Q: Which surface of the target does this antibody Fv cover?

A: It covers a mostly helical face of a bacterial sterol-binding protein, along with a neighbouring loop and both ends of the chain. All structures and binding effects discussed here are computed, not measured.

Q: Here is the target: MATNPSDFFAAKAEQLQGASGALDGINATYQFNLSGDDGGNWVIQLSDENKEVREGEEEDAQCVISMTAEDFMAMIGGSLNPQMAFMTGKLRVKGDMGLALKLQSVLA

And here is the starting design: VH: EVKLEESGGGLVQPGGSMKLSCVASGFTFGNYAMNWVRQSPEKGLEWVAEIGTKSNNYGTHYAESVKGRFTISRDDSKSSVYLQMNNLRPEDTGIYYCTRKQFTFFLYWGQGTLVTVSA VL: DIVLTQSPASLAVSLGQRATISCRASESLDGPLSTALNWFQQKPGQPPKLLIYSASTLNSGVPARFSGSGSGTDFSLNIHPMEEDDIAMYFCQQDFTLPLTFGGGTKLEIK

The two are predicted to dock like this:
Amino acid sequence: MATNPSDFFAAKAEQLQGASGALDGINATYQFNLSGDDGGNWVIQLSDENKEVREGEEEDAQCVISMTAEDFMAMIGGSLNPQMAFMTGKLRVKGDMGLALKLQSVLA
Amino acid sequence: EVKLEESGGGLVQPGGSMKLSCVASGFTFGNYAMNWVRQSPEKGLEWVAEIGTKSNNYGTHYAESVKGRFTISRDDSKSSVYLQMNNLRPEDTGIYYCTRKQFTFFLYWGQGTLVTVSA
Amino acid sequence: DIVLTQSPASLAVSLGQRATISCRASESLDGPLSTALNWFQQKPGQPPKLLIYSASTLNSGVPARFSGSGSGTDFSLNIHPMEEDDIAMYFCQQDFTLPLTFGGGTKLEIK
């Protein structure tokens, strides 16, 4: 699907313009801070009325995910297990851990 | 549209060998771990093998029941994953599915190819 | 290996009623970022189709009459209201650790 984080988030933005029942009931803002080559910062803002993906930073994000761009793409592609990434420090979470539990639905 | 298409199944005698292929399209193949899962009436659904991507040095994992006899491989330039099956046993009989994970889930499955190991 | 035990093995439910299928794991499936239990539907001659992942999250395109619940070792798939299209085999599956394992399946029929 996507070869780098920029392409991934662009495709996610397009996907969210379609109906997605899996994300109904999530009212939260996720910040993704991806370091290294092809890195960047992206925000996914979710409500029942609006589902938006944008490049940048949101100081009020309730869940902030930090990892390398390389590890992010490996996680999406199934070669890096999210639980292991978290336990080994490759994926760091700031903020609401309850929202982190929904990360796979948000990114799927 | 993501598509996975298995081939190479058929009838083989115990002790024989067979190679399954799965051709993928509709996604960037090299970015996804690929898996084989088999199904039989006796054992139900059974994960068989996984091969990772370049990012984890194409790491492989096998179910204990097939370790040493089966080899999973991939050719990213052909968008294909393979399962070489050696020293086949009757209990290896089943439908073999090629699957692609999204994160940890088997989101996309092929139609399956039947392998029958019988005298 | 984590063993998944489904019950019942077979279930008949009247149209419009609730079908409930249980899955019990031999070890907890709760991880720091998800509960690693998935549900699949399989109709004759077709591959399994993902219905629910992370115990309770509906996969895209799955009707809202399907729901999943549970944590730890005890999980349920609910179908309400039951429709003819729901006649199928149902499997739970854990993706907590290798080897990935499946439940034995539950055959769901119309009463």

Where do they meet?

A: Numbering runs sequentially along each chain; binder residues carry VH or VL, and unprefixed residues are the target's. VH CDR-H1 and CDR-H2 lie along G77 to S79, while CDR-H3 reaches M75, I76, Q104 and L107. VL CDR-L1 covers P82, Q83 and F86. Each mutant is built on, and compared with, the best design so far.

Q: VH F105, in CDR-H3, grazes Q104 and A108. What does VH F105->V do to the strength of the complex?

A: It is predicted to weaken it. Valine grazes only Q104, and although a few contacts form elsewhere, VH F103 loses L107 and hydrogen bonds to S79 and Q83 disappear. The larger ring may help support the neighbouring loops.

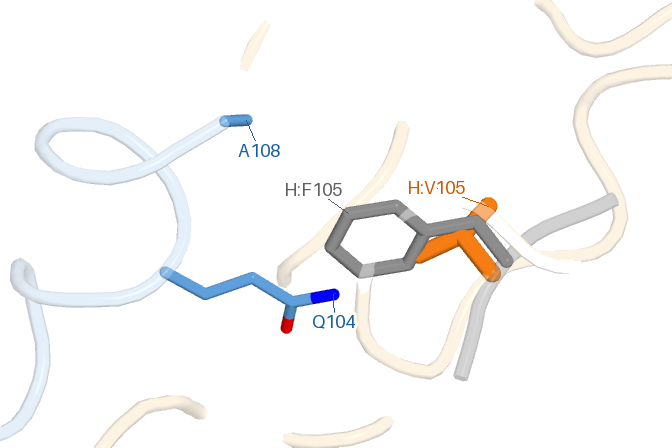
VH F105->V beside Q104 and A108, with the old side chain gray, the new one orange and target residues blue. The close-ups each come from a single predicted structure, whose polar contacts are dashed; the text counts only contacts that most of the models share.

Q: VH A33, in CDR-H1, packs against G78 and shares a backbone hydrogen bond with G77. What verdict would you give VH A33->N?

A: Unfavourable; predicted binding goes down. Asparagine keeps those contacts, bonds to the G78 backbone and reaches S79, but VH T53 and VH S55 lose their bonds to S79. A larger side chain may crowd this close approach.

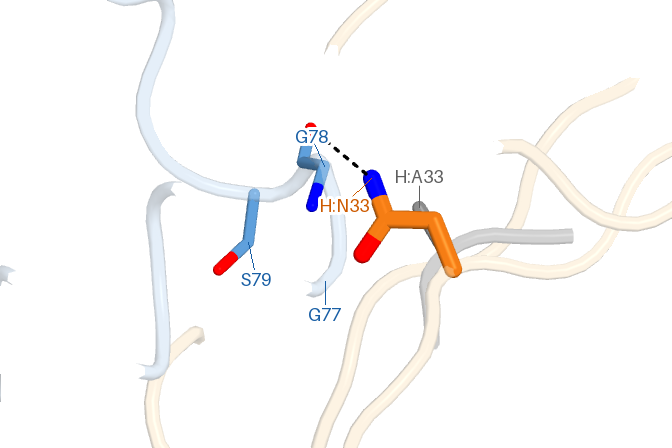
VH A33->N beside G77, G78 and S79.

Q: VH G52, in CDR-H2, has no steady contact. VH F103, in CDR-H3, packs against M75, I76, Q104 and L107 and bonds to I76 backbone to backbone. Does binding rise after VH G52->Y with VH F103->I?

A: Yes, predicted binding rises sharply, and both mutations carry forward. Tyrosine rests on S79, where CDR-H2 trades side-chain hydrogen bonds for a backbone one. Isoleucine keeps the I76 bond, Q104 and L107, swapping packing on M75 and I76 for P82. The ring may fill empty space while isoleucine fits the hydrophobic patch more compactly, but their contributions cannot be separated.

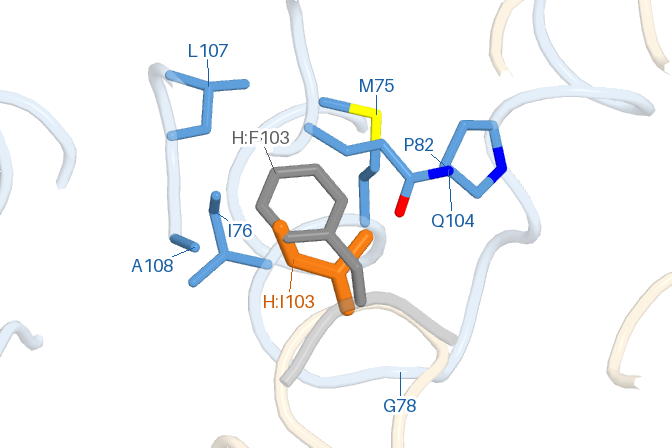
VH F103->I among M75, I76, P82, Q104 and L107.

Q: VH F105 now packs against A108, and VL T57, in CDR-L2, hydrogen-bonds to S105. How do VH F105->Y and VL T57->N affect the complex?

A: They weaken it in the model. Tyrosine only brushes Q104 and A108, and asparagine touches S105 without the bond. Either loosened contact could account for the drop.

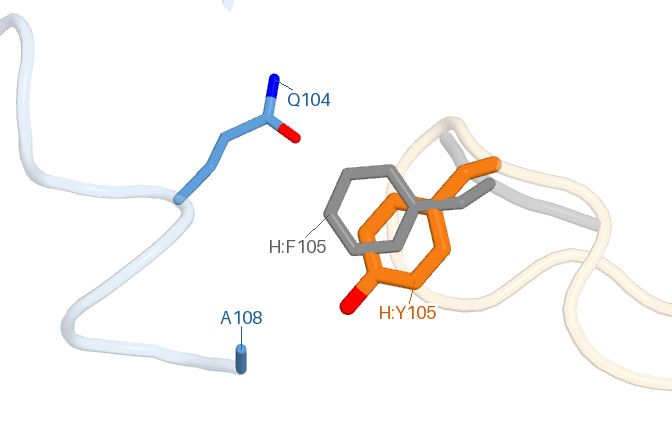
VH F105->Y beside Q104 and A108.

Q: VL L33, in CDR-L1, packs against P82, F86, L91 and A100, and its backbone bonds to Q83. VL D95, in CDR-L3, grazes N81. What is the verdict on VL L33->I with VL D95->E?

A: Unfavourable; computed binding goes down. Isoleucine touches P82, Q83 and F86 but loses L91, A100 and the bond, while glutamate only skims N81 and Q104. Branching nearer the backbone probably shortens the hydrophobic reach with little in return.

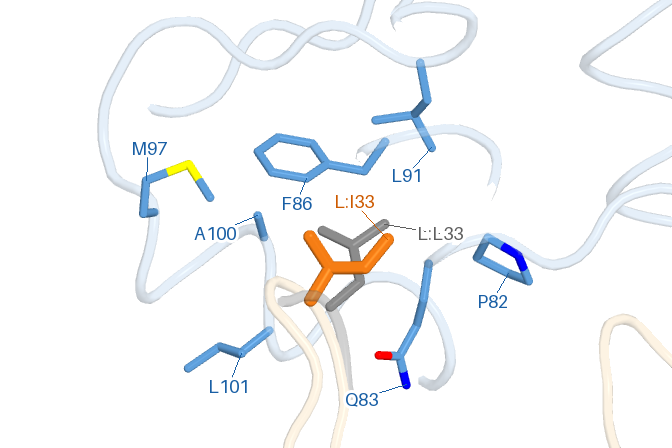
VL L33->I near P82, Q83, F86, L91 and A100.

Q: VH Y52 rests on S79, and VL L33 sits against P82, F86, L91 and A100. Does binding rise after VH Y52->W with VL L33->Q?

A: No, it is predicted to fall steeply, and the model finds no reliable binding position. Tryptophan may be too bulky, or glutamine's amide poorly suited to those hydrophobic neighbours.

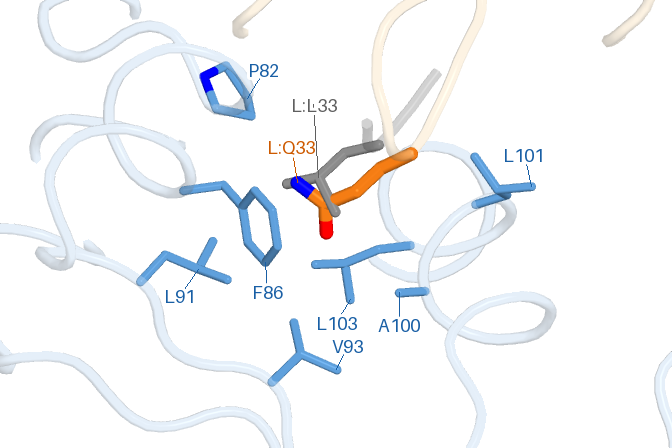
VL L33->Q laid onto the earlier design's pose, near P82, F86, L91 and A100.

Q: VH N56, in CDR-H2, touches S79. VH I103 bonds to the I76 backbone and packs against P82, Q104 and L107. What do VH N56->P and VH I103->T do to the complex?

A: Nothing notable is predicted, so neither is kept. Proline still touches S79. Threonine keeps the I76 bond, packs there and hydrogen-bonds to Q104, but loses P82 and L107. New bonds from VH T53 to S79 and VH S55 to E70 may help offset the lost hydrophobic contact.

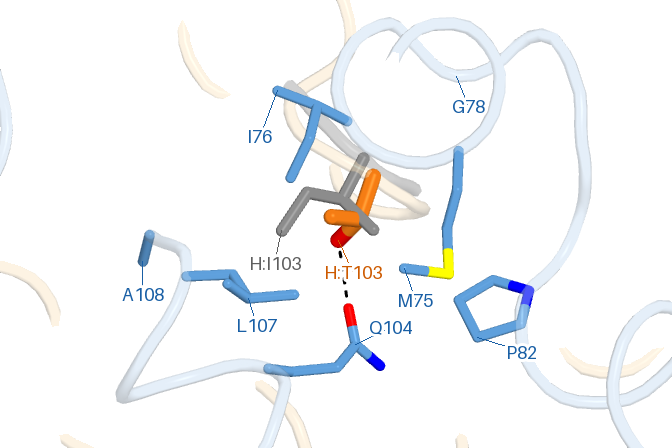
VH I103->T among I76, P82, Q104 and L107.

Q: VH I103 still meets I76, P82, Q104 and L107, and VL S34, in CDR-L1, hydrogen-bonds to Q83 and Q104. How would you judge VH I103->S with VL S34->L?

A: Very unfavourable; predicted binding drops so far that the docking is uncertain. Serine offers little hydrophobic surface, and leucine's side chain cannot bond to the glutamines, so two central contacts may suffer together.

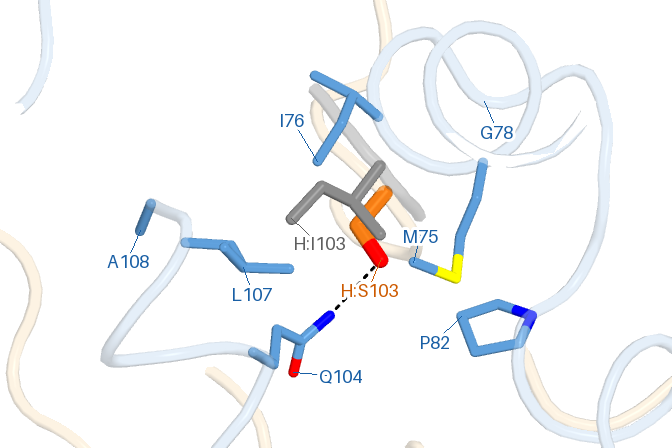
VH I103->S among I76, P82, Q104 and L107.

Q: VH F27, in CDR-H1, grazes M1, and the backbone of VH T53, in CDR-H2, bonds to S79. Does binding rise after VH F27->K with VH T53->Q?

A: No, it falls in the prediction. Lysine makes no steady contact, though glutamine still bonds to S79. Neighbours pick up M1 and S79, but VH T28 loses T3 and VH T104 loses P82 and Q104, suggesting that VH sits less well overall.

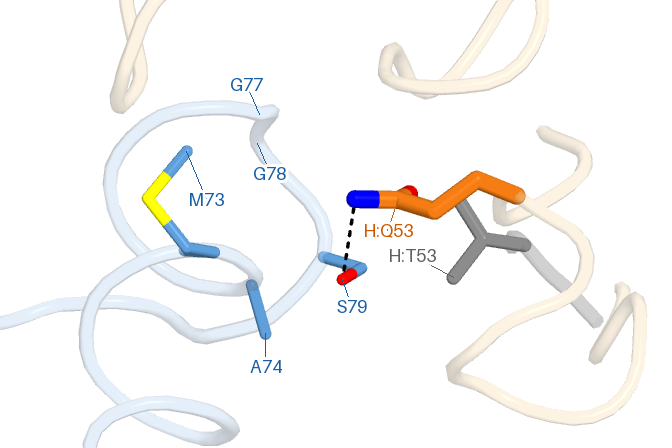
VH T53->Q near A74, G77, G78 and S79.

Q: VH S55, in CDR-H2, just brushes E70, as VL D95 does N81. What do VH S55->P and VL D95->L do to the strength of the complex?

A: They are predicted to weaken it greatly. Both faint contacts persist and only VH T28's packing on T3 is lost, so the contacts do not explain a drop this large.

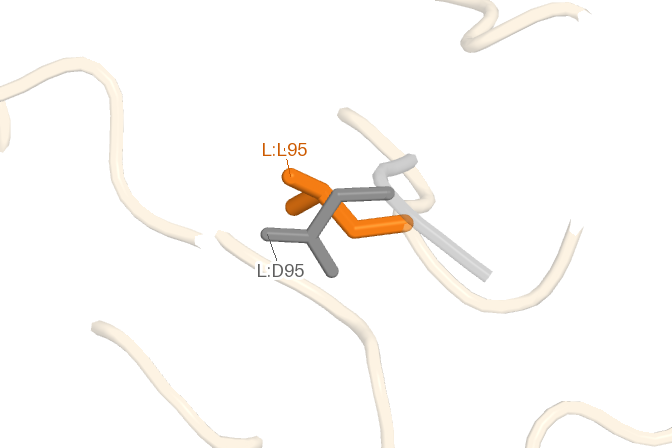
VL D95->L, with no target residue close enough to be drawn.

Q: VH Y32, in CDR-H1, packs against G77, and VL G31, in CDR-L1, skims Q83 and L101. What verdict do VH Y32->Q and VL G31->Y get?

A: Strongly unfavourable; modelled binding goes well down. Glutamine hardly reaches I76 and G77. The new tyrosine meets Q83, but VL P32 loses that contact and VH T53 loses its S79 bond. Removing a flat ring from against G77 may cost packing, and replacing glycine may distort CDR-L1.

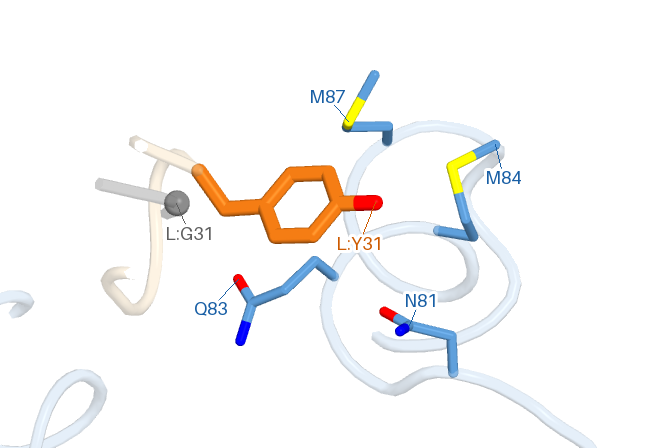
VL G31->Y near N81, Q83, M84 and M87.

Q: VH Y52 lies on S79, and VH I103 against I76, P82, Q104 and L107. Does binding rise after VH Y52->M with VH I103->G?

A: No, predicted binding falls sharply, leaving no trustworthy model of the complex. Glycine probably leaves the hydrophobic patch uncovered and loosens CDR-H3, while flexible methionine may be a poor substitute for a ring.

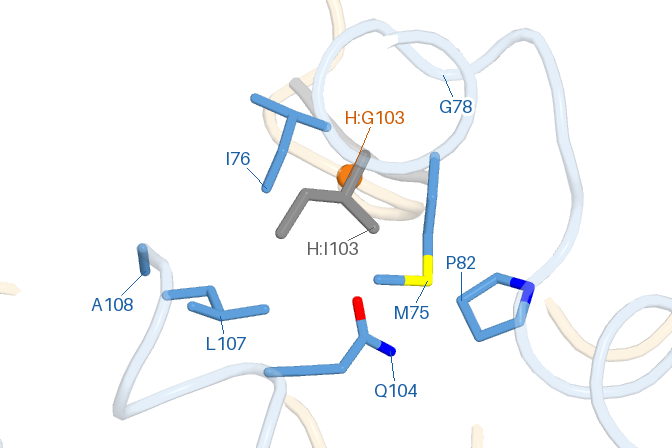
VH I103->G among M75, I76, P82, Q104 and L107.

Q: VL L33 packs against P82, F86, L91 and A100 and bonds to Q83, while VL S34 bonds to Q83 and Q104. What do VL L33->T and VL S34->N do to the complex?

A: They are predicted to strengthen it, and both join the best design so far. Threonine gives up leucine's contacts, packing against L103 and pairing its backbone with that of Q104. Asparagine bonds to Q83, touches Q104 and pairs its backbone with that of L101. VH I103 also trades P82 for M75 and A108. CDR-L1 seems to settle against the target's helix, with backbone bonds repaying the lost packing, though neither mutation can be credited alone.

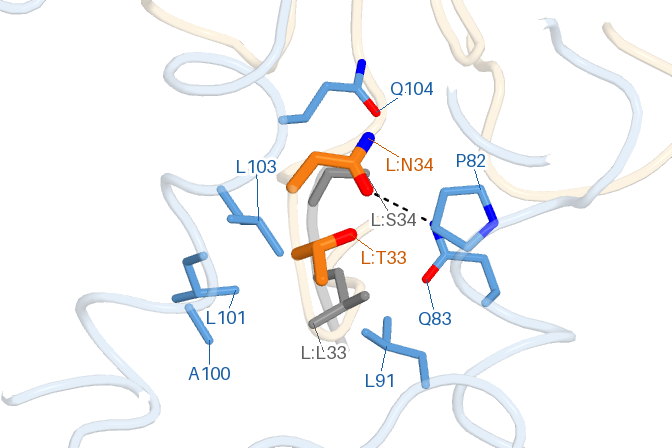
VL L33->T and VL S34->N near Q83, L101, L103 and Q104.

Q: VL T33 now touches L103 and bonds to the Q104 backbone, and VL F96, in CDR-L3, packs against Q83. What is your verdict on VL T33->V with VL F96->E?

A: Unfavourable; binding is expected to go down. Valine shifts to P82 and F86, losing L103 and the backbone bond, and VH I103 reverts from M75 and A108 to P82. Glutamate still touches Q83. Threonine's hydroxyl may help hold the loop's new arrangement, though the added charge could also be costly.

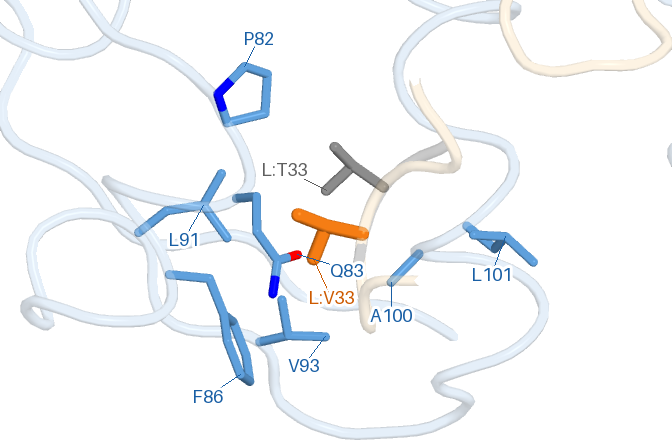
VL T33->V near P82, Q83, F86 and L101.

Q: VL P32, in CDR-L1, packs against Q83 and F86. Does binding rise after VL P32->V?

A: Yes, it rises in the prediction, and the mutation is kept. Valine holds on to F86 and gains a backbone-to-backbone bond with L101, although the Q83 contact and a bond from VH N56 to S79 go. Replacing proline frees a backbone NH and relaxes the loop, which plausibly allows the new bond.

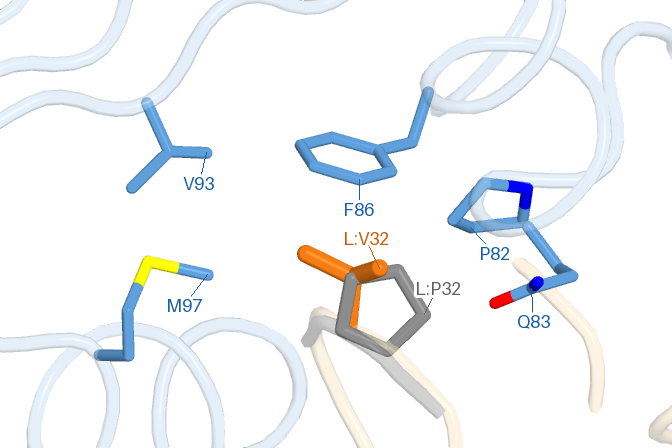
VL P32->V near P82, Q83 and F86.

Q: VH S55 grazes E70, and VH I103 now packs against M75, I76, Q104, L107 and A108. How do VH S55->D and VH I103->R affect the complex?

A: They are predicted to weaken it severely, with no dependable docking left. Arginine would push a long, charged side chain into a largely hydrophobic patch, and aspartate may repel E70.

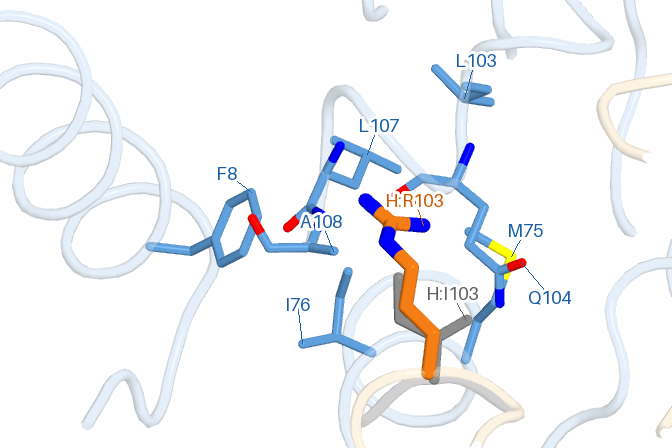
VH I103->R laid onto the earlier design's pose, near M75, I76, L103 and L107.

Q: VH F27 now packs against M1, and VH N56 against S79. What verdict would you give VH F27->R with VH N56->D?

A: Unfavourable; computed binding goes down. Arginine scarcely reaches M1, while aspartate still touches S79. Phenylalanine probably suits methionine better and may brace CDR-H1, and the aspartate adds charge without a new bond.

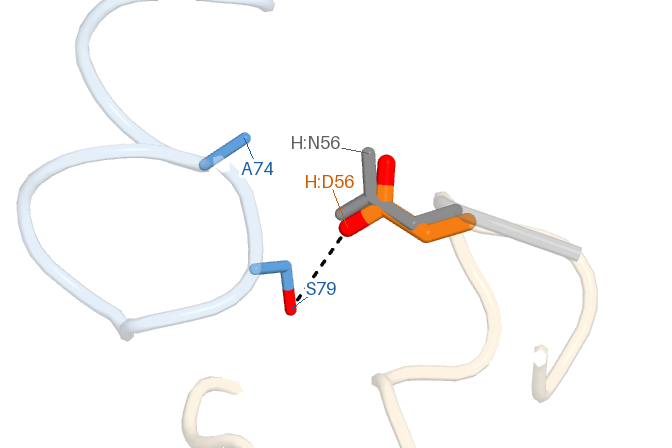
VH N56->D beside A74 and S79.

Q: VL T33 touches P82 and L103 and bonds to the Q104 backbone. VL Y53, in the framework, packs against S105 and A108. Does binding rise after VL T33->R with VL Y53->M?

A: No, predicted binding falls heavily, and the model cannot place the antibody with confidence. Arginine is probably too large for threonine's close fit, and methionine lacks tyrosine's broad packing face.

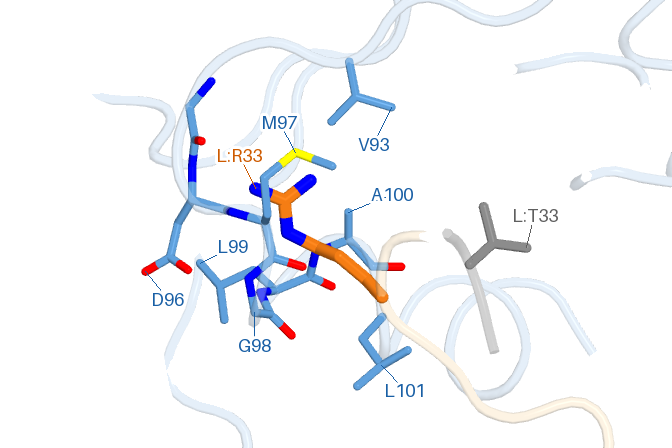
VL T33->R laid onto the earlier design's pose, near V93, M97, A100 and L101.

Q: Which design comes out best overall?

A: The one carrying VH G52->Y, VH F103->I, VL P32->V, VL L33->T and VL S34->N. It is predicted to bind far better than the starting design, with a confidently modelled interface.

Its sequence is: VH: EVKLEESGGGLVQPGGSMKLSCVASGFTFGNYAMNWVRQSPEKGLEWVAEIYTKSNNYGTHYAESVKGRFTISRDDSKSSVYLQMNNLRPEDTGIYYCTRKQITFFLYWGQGTLVTVSA VL: DIVLTQSPASLAVSLGQRATISCRASESLDGVTNTALNWFQQKPGQPPKLLIYSASTLNSGVPARFSGSGSGTDFSLNIHPMEEDDIAMYFCQQDFTLPLTFGGGTKLEIK

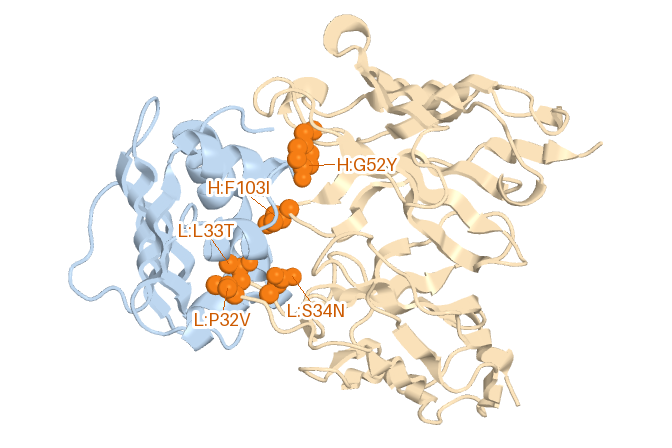
The whole final complex, with the target pale blue, the binder pale orange and side chains that differ from the start as orange spheres.

Q: What does this target want from a binder?

A: The predictions favor backbone hydrogen bonds supported by compact side chains. VH A33, VH T53 and VH I103 bond through their backbones to G77, S79 and I76. VH 33 prefers alanine to asparagine, and VH 103 suits a branched hydrophobic residue against M75, I76 and L107, with threonine tolerated in one pairing. In CDR-L1, the predictions favor valine against F86 at VL 32, then small polar threonine and asparagine at VL 33 and VL 34, with the loop's backbone bonded to L101 and Q104.

Around these, they favor aromatic rings: VH F27 on M1, VH Y32 on G77, VH Y52 on S79, VH F105 and VL Y53 near A108, and VL F96 on Q83.

They argue against glycine, serine or arginine at VH 103, long polar side chains at VL 33, leucine at VL 34, and added charges around the interface. Those warnings all come from paired mutations, so the blame on any single residue remains an inference.